Scientist: The target is a bacterial plasmid stabilization protein: MSFEVRFTEEALDDLERLNAFKLQQAGFDLVQARASLKAIDRGIALLETSPFACRRAEGGDAFLRELVIGFGASGYVVLFEIEDAATVTVLAVRHQREDDYR

The starting nanobody, numbered sequentially along its chain, is: QVQLVESGGGLVQPGGSLRLSCVASGFIFSGTKPSFMGWFRQAPGKEREGLSLIRARGGIDTSYSDSVKGRFTISRDNAKNTVYLQMNSLKPEDTAVYYCVAIRFTYRDIYAYWGQGTQVTVSS

Colleague: All structures and outcomes here are computed predictions, with no experiments behind them.

Scientist: In the first round, how would F36Y in the binder's CDR1 change the interaction?

Colleague: It is predicted to strengthen it, so this becomes the parent, the design that later changes build on. Either ring rests on target Ala20, but binder Arg55 gains a salt bridge to target Asp13, so the benefit may be indirect.

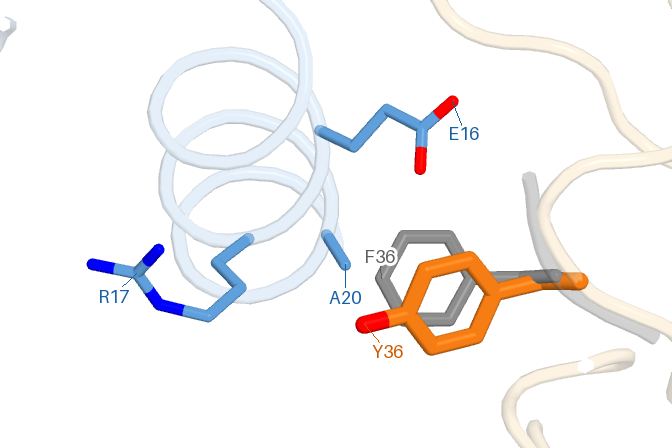
F36Y, with the old side chain gray, the new one orange, and target Glu16, Arg17 and Ala20 blue. Each close-up shows one of several predicted models, with close polar atoms joined by dashes; the text goes by what most predictions agree on, which may be fewer bonds.

Scientist: With L53F in CDR2 and R108L and D109F in CDR3, would the binder hold on more firmly?

Colleague: No, far less firmly, by prediction. Position 53 keeps target Phe28 but loses Leu23, and the CDR3 changes remove salt bridges to target Asp41, Glu48 and Arg34. Any of these losses could contribute.

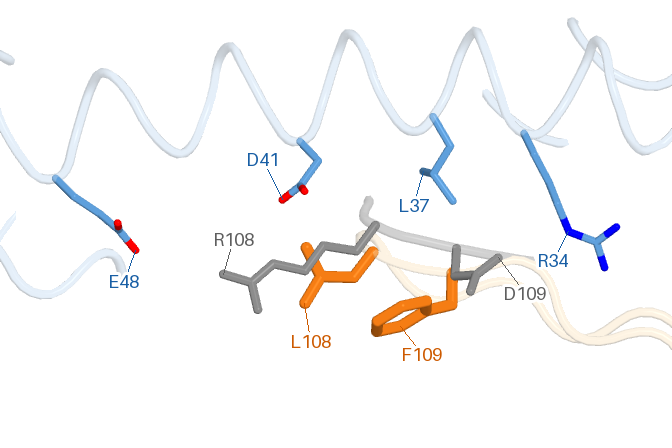
R108L and D109F beside target Arg34, Leu37, Asp41 and Glu48.

Scientist: If the parent acquires A112D in CDR3, which way does binding move?

Colleague: Probably nowhere; the prediction stays flat. Alanine has no lasting contact, while aspartate touches target Leu30 and pairs with Arg34. The new contacts bring no clear gain, and alanine stays.

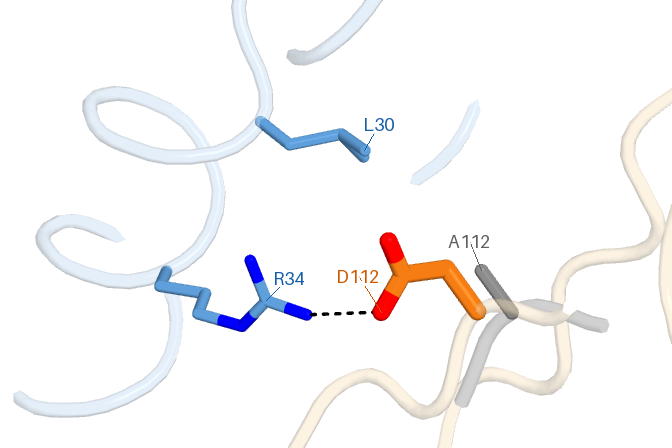
A112D with target Leu30 and Arg34.

Scientist: Does R108S improve binding, or is it a liability?

Colleague: Neither; it's modelled as neutral. Serine gives up arginine's salt bridges to target Asp41 and Glu48 and only grazes Leu37 and Asp41, suggesting those bridges are dispensable.

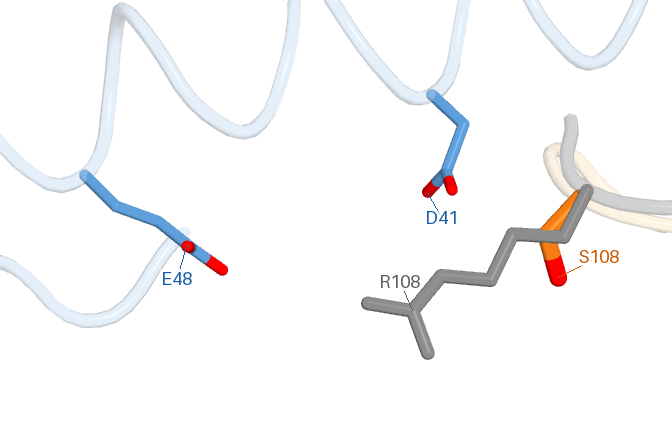
R108S with target Asp41 and Glu48.

Scientist: How would L53P change the interaction?

Colleague: It is expected to weaken it greatly. Leucine lies against target Leu23 and Phe28, whereas the variant can't be placed reliably. Proline may spoil that hydrophobic fit or distort the backbone.

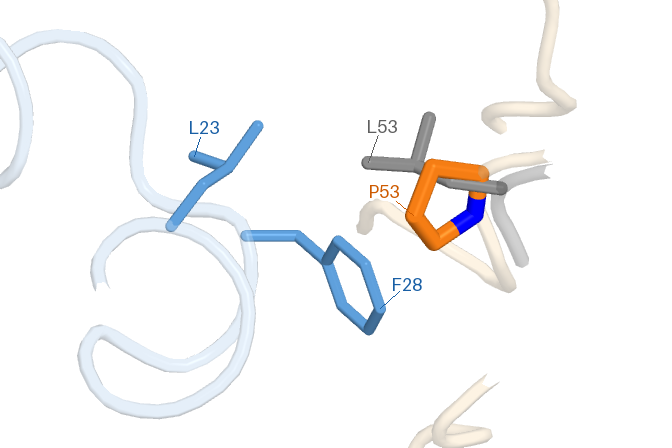
L53P laid onto the parent's pose, beside target Leu23 and Phe28.

Scientist: Would Y107H in CDR3 give a firmer hold?

Colleague: No, the predicted hold is about the same. Histidine keeps tyrosine's contact with target Phe7 but loses Ile44, and binder Phe105 leaves target Leu23. A smaller, polar ring seems sufficient.

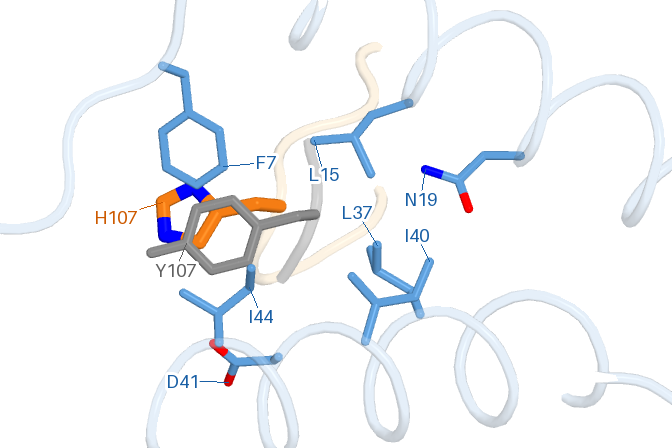
Y107H near target Phe7, Asp41 and Ile44.

Scientist: Where does binding go with F105Y, R108L and I110L, all in CDR3?

Colleague: Downward, the prediction says. Tyr105 hydrogen-bonds to the backbone of target Asn19 but loses Leu23. Leu108 trades salt bridges for packing on target Leu15 and Asp41, while Leu110 keeps target Arg34 but loses Ala33 and Leu37. No single change can be blamed.

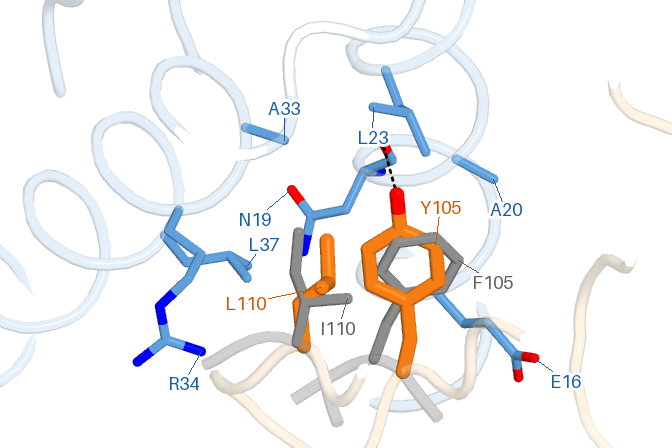
F105Y and I110L with target Asn19, Leu23, Ala33, Arg34 and Leu37.

Scientist: Is R108Y a help or a liability?

Colleague: Neither, as computed. Tyrosine leans on target Asp41, replacing the salt bridges to Asp41 and Glu48. As with serine, the charge at binder position 108 appears optional.

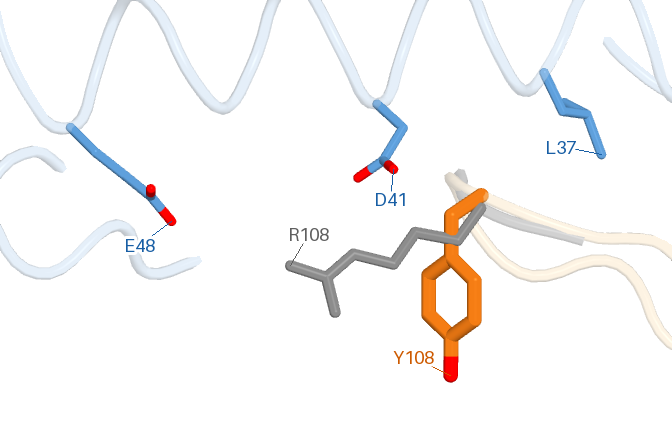
R108Y with target Leu37, Asp41 and Glu48.

Scientist: What would L53F and R55E in CDR2, plus Y107F, do to the interaction?

Colleague: They are predicted to weaken it. Phe53 again loses target Leu23, and Phe107 keeps target Phe7 while swapping Ile44 for Leu15. Glu55 forfeits arginine's bridges to target Asp13 and Glu16, and binder Ser35 also lets go of Glu16. Repulsion from that acidic patch is plausible, though this round doesn't isolate it.

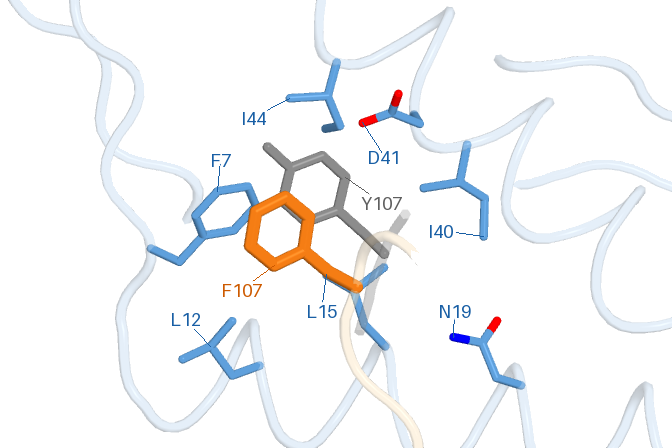
Y107F near target Phe7, Leu15 and Ile44.

Scientist: Would the binder hold more firmly with Y36R, I103W and D109W?

Colleague: No, the expected hold is much weaker. In the parent, Tyr36 covers target Ala20, Ile103 in CDR3 brushes target Leu23, and Asp109 pairs with target Arg34. The variant has no dependable placement, so crowding by the tryptophans or mismatched charge is only a guess.

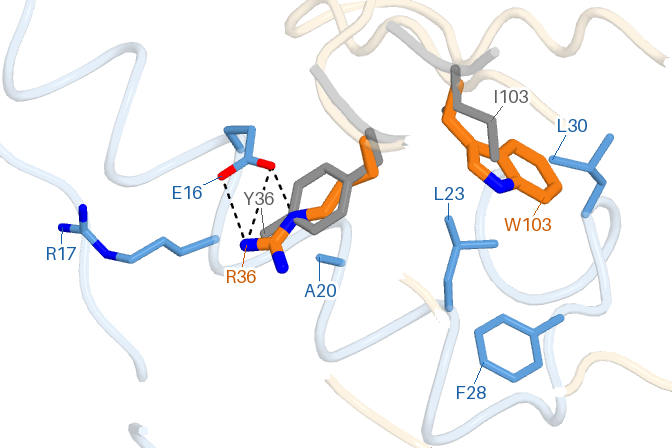
Y36R and I103W near target Arg17, Ala20, Leu23 and Phe28.

Scientist: Suppose the parent acquires R55E, Y107V and I110E. Which way does binding move?

Colleague: Sharply downward, by prediction, with no trustworthy bound structure. The parent's Arg55 faces target Asp13 and Glu16, its Tyr107 target Phe7 and Ile44, and its Ile110 target Ala33, Arg34 and Leu37. Glutamates probably suit neither the acidic nor the largely hydrophobic patch, and valine has less reach than tyrosine.

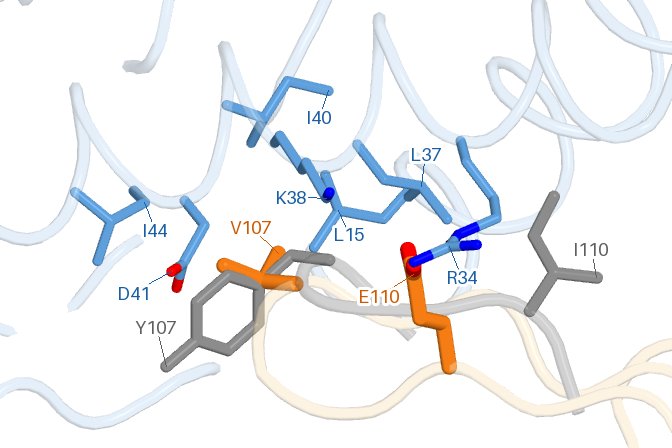
Y107V and I110E near target Arg34, Leu37, Asp41 and Ile44.

Scientist: Do Y36H, I103T and F105I improve binding, or are they a liability?

Colleague: They're a large predicted liability. The original side chains meet the target helix around Asn19, Ala20 and Leu23. Shrinking them together may leave it poorly covered, but the variant's position is too uncertain to tell.

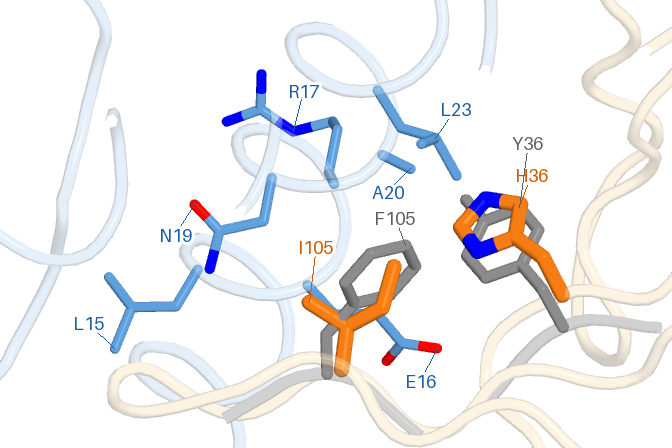
F105I and Y36H with target Glu16, Asn19, Ala20 and Leu23.

Scientist: How would L53Y affect the interaction?

Colleague: It would weaken it, as modelled. Tyrosine still touches target Leu23 and Phe28, but in the binder's framework Ser65 loses target Phe28 and Trp114 loses target Leu30. The larger ring may disturb neighboring packing.

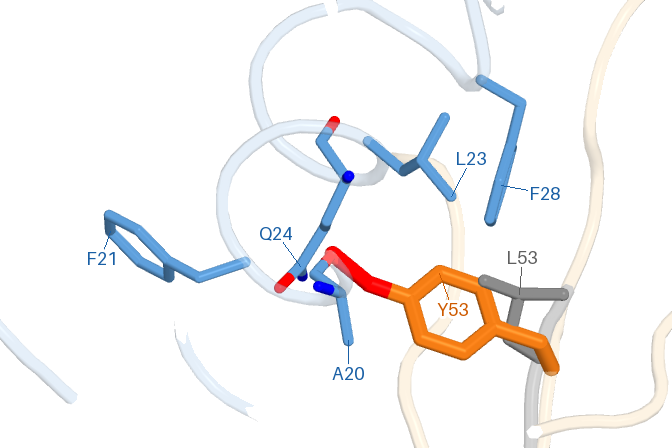
L53Y beside target Leu23, Gln24 and Phe28.

Scientist: Would I110L alone make the hold firmer?

Colleague: No, it's predicted to be about as firm as before. Leucine keeps the backbone hydrogen bond to target Arg34 and the contact with Leu37, shifting other packing from Ala33 and Arg34 to Leu30. Binder Asp109 gains a bridge to target Lys38, while Phe105 loses target Leu23. The parent still carries only F36Y.

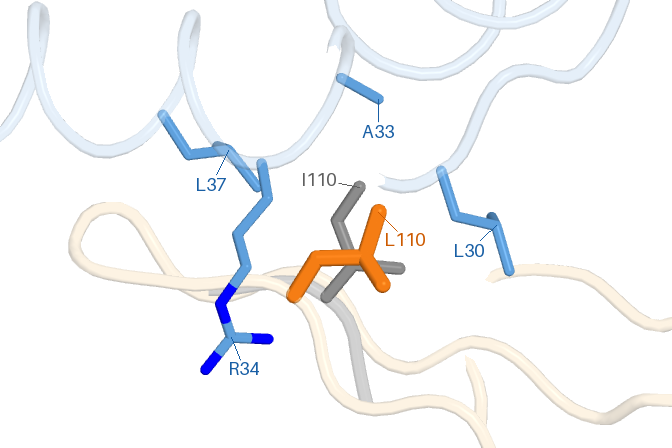
I110L with target Leu30, Ala33, Arg34 and Leu37.

Scientist: With F105Q, which direction does binding take?

Colleague: Downward, most likely, in the prediction. Glutamine hydrogen-bonds to target Asn19 and the Leu15 backbone but loses phenylalanine's packing on Ala20 and Leu23. New polar contacts apparently don't make up for the ring.

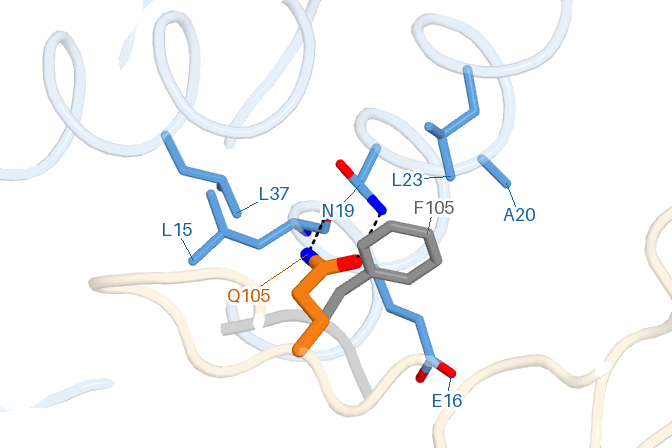
F105Q with target Leu15, Asn19, Ala20 and Leu23.

Scientist: Does D61E in CDR2, together with Y107R and I110L, help or hurt?

Colleague: The set improves predicted binding and becomes the parent. Asp61 has no stable partner, but the longer glutamate reaches target Arg17. Arg107 keeps target Phe7 and exchanges Ile44 for salt bridges to Asp41 and Glu48. Leu110 sits on target Leu30 and Ala33, retaining the backbone bond to Arg34, and binder Arg108 and Asp109 both engage target Lys38. Since I110L alone is neutral, the new charge pairs are a likely explanation, though neither is isolated.

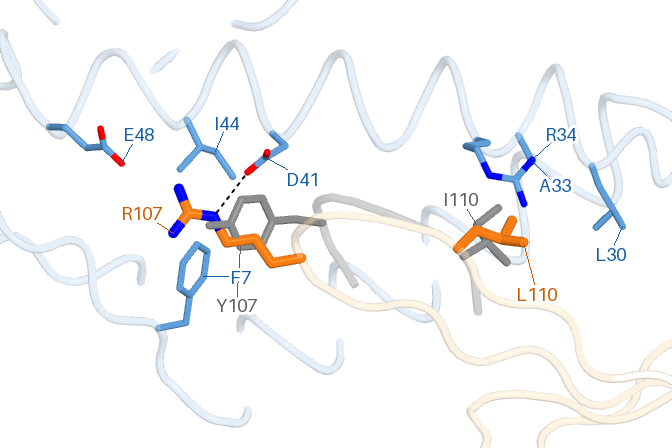
Y107R and I110L with target Phe7, Leu30, Arg34, Asp41 and Glu48.

Scientist: How would R55D, R107F and L110E change this parent's interaction?

Colleague: They are expected to weaken it severely, and no reliable pose emerges. They remove the arginines that pair with target Asp13, Asp41 and Glu48, and put a charge where leucine meets target Leu30 and Ala33. Both charge matching and packing probably suffer.

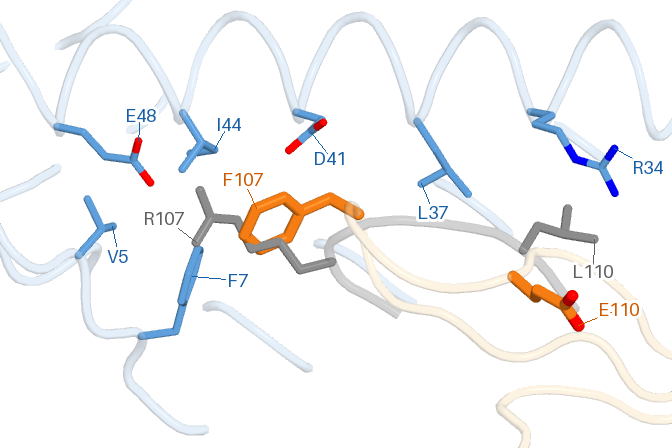
R107F and L110E near target Phe7, Arg34, Leu37, Asp41 and Glu48.

Scientist: Which design is best overall?

Colleague: The one carrying F36Y, D61E, Y107R and I110L. Its predicted binding is far better than the starting design's, with moderate confidence in the interface. Its sequence is: QVQLVESGGGLVQPGGSLRLSCVASGFIFSGTKPSYMGWFRQAPGKEREGLSLIRARGGIETSYSDSVKGRFTISRDNAKNTVYLQMNSLKPEDTAVYYCVAIRFTRRDLYAYWGQGTQVTVSS

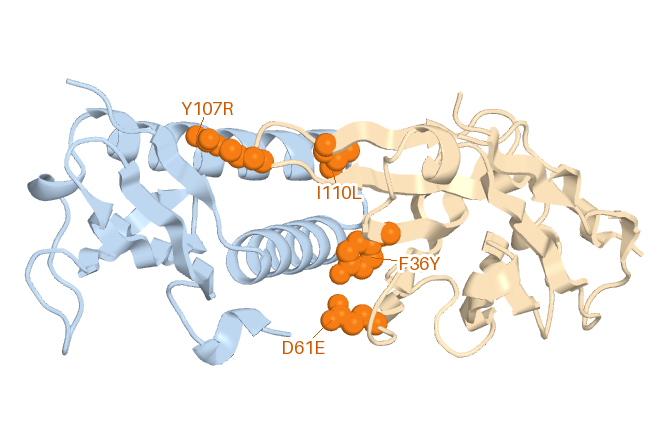
The final complex, with the target pale blue, the binder pale orange and the side chains changed from the start as orange spheres.

Scientist: So what does this target want from a binder?

Colleague: The predictions favor hydrophobic packing flanked by matched charges. On the binder, that means Tyr36 and Phe105 around target Ala20, Leu53 against target Leu23 and Phe28, and leucine or isoleucine at 110, its backbone bonded to target Arg34. For charge, they favor a combination of Arg55 by target Asp13, Glu61 by target Arg17, Arg107 by target Asp41 and Glu48, and Asp109 by target Arg34 and Lys38. Binder positions 108 and 112 look more forgiving.

They disfavor proline or tyrosine at 53 and glutamine at 105. Phenylalanine at 53, acids at 55 or 110 and aromatics at 109 also look best avoided, though that evidence comes only from combined changes.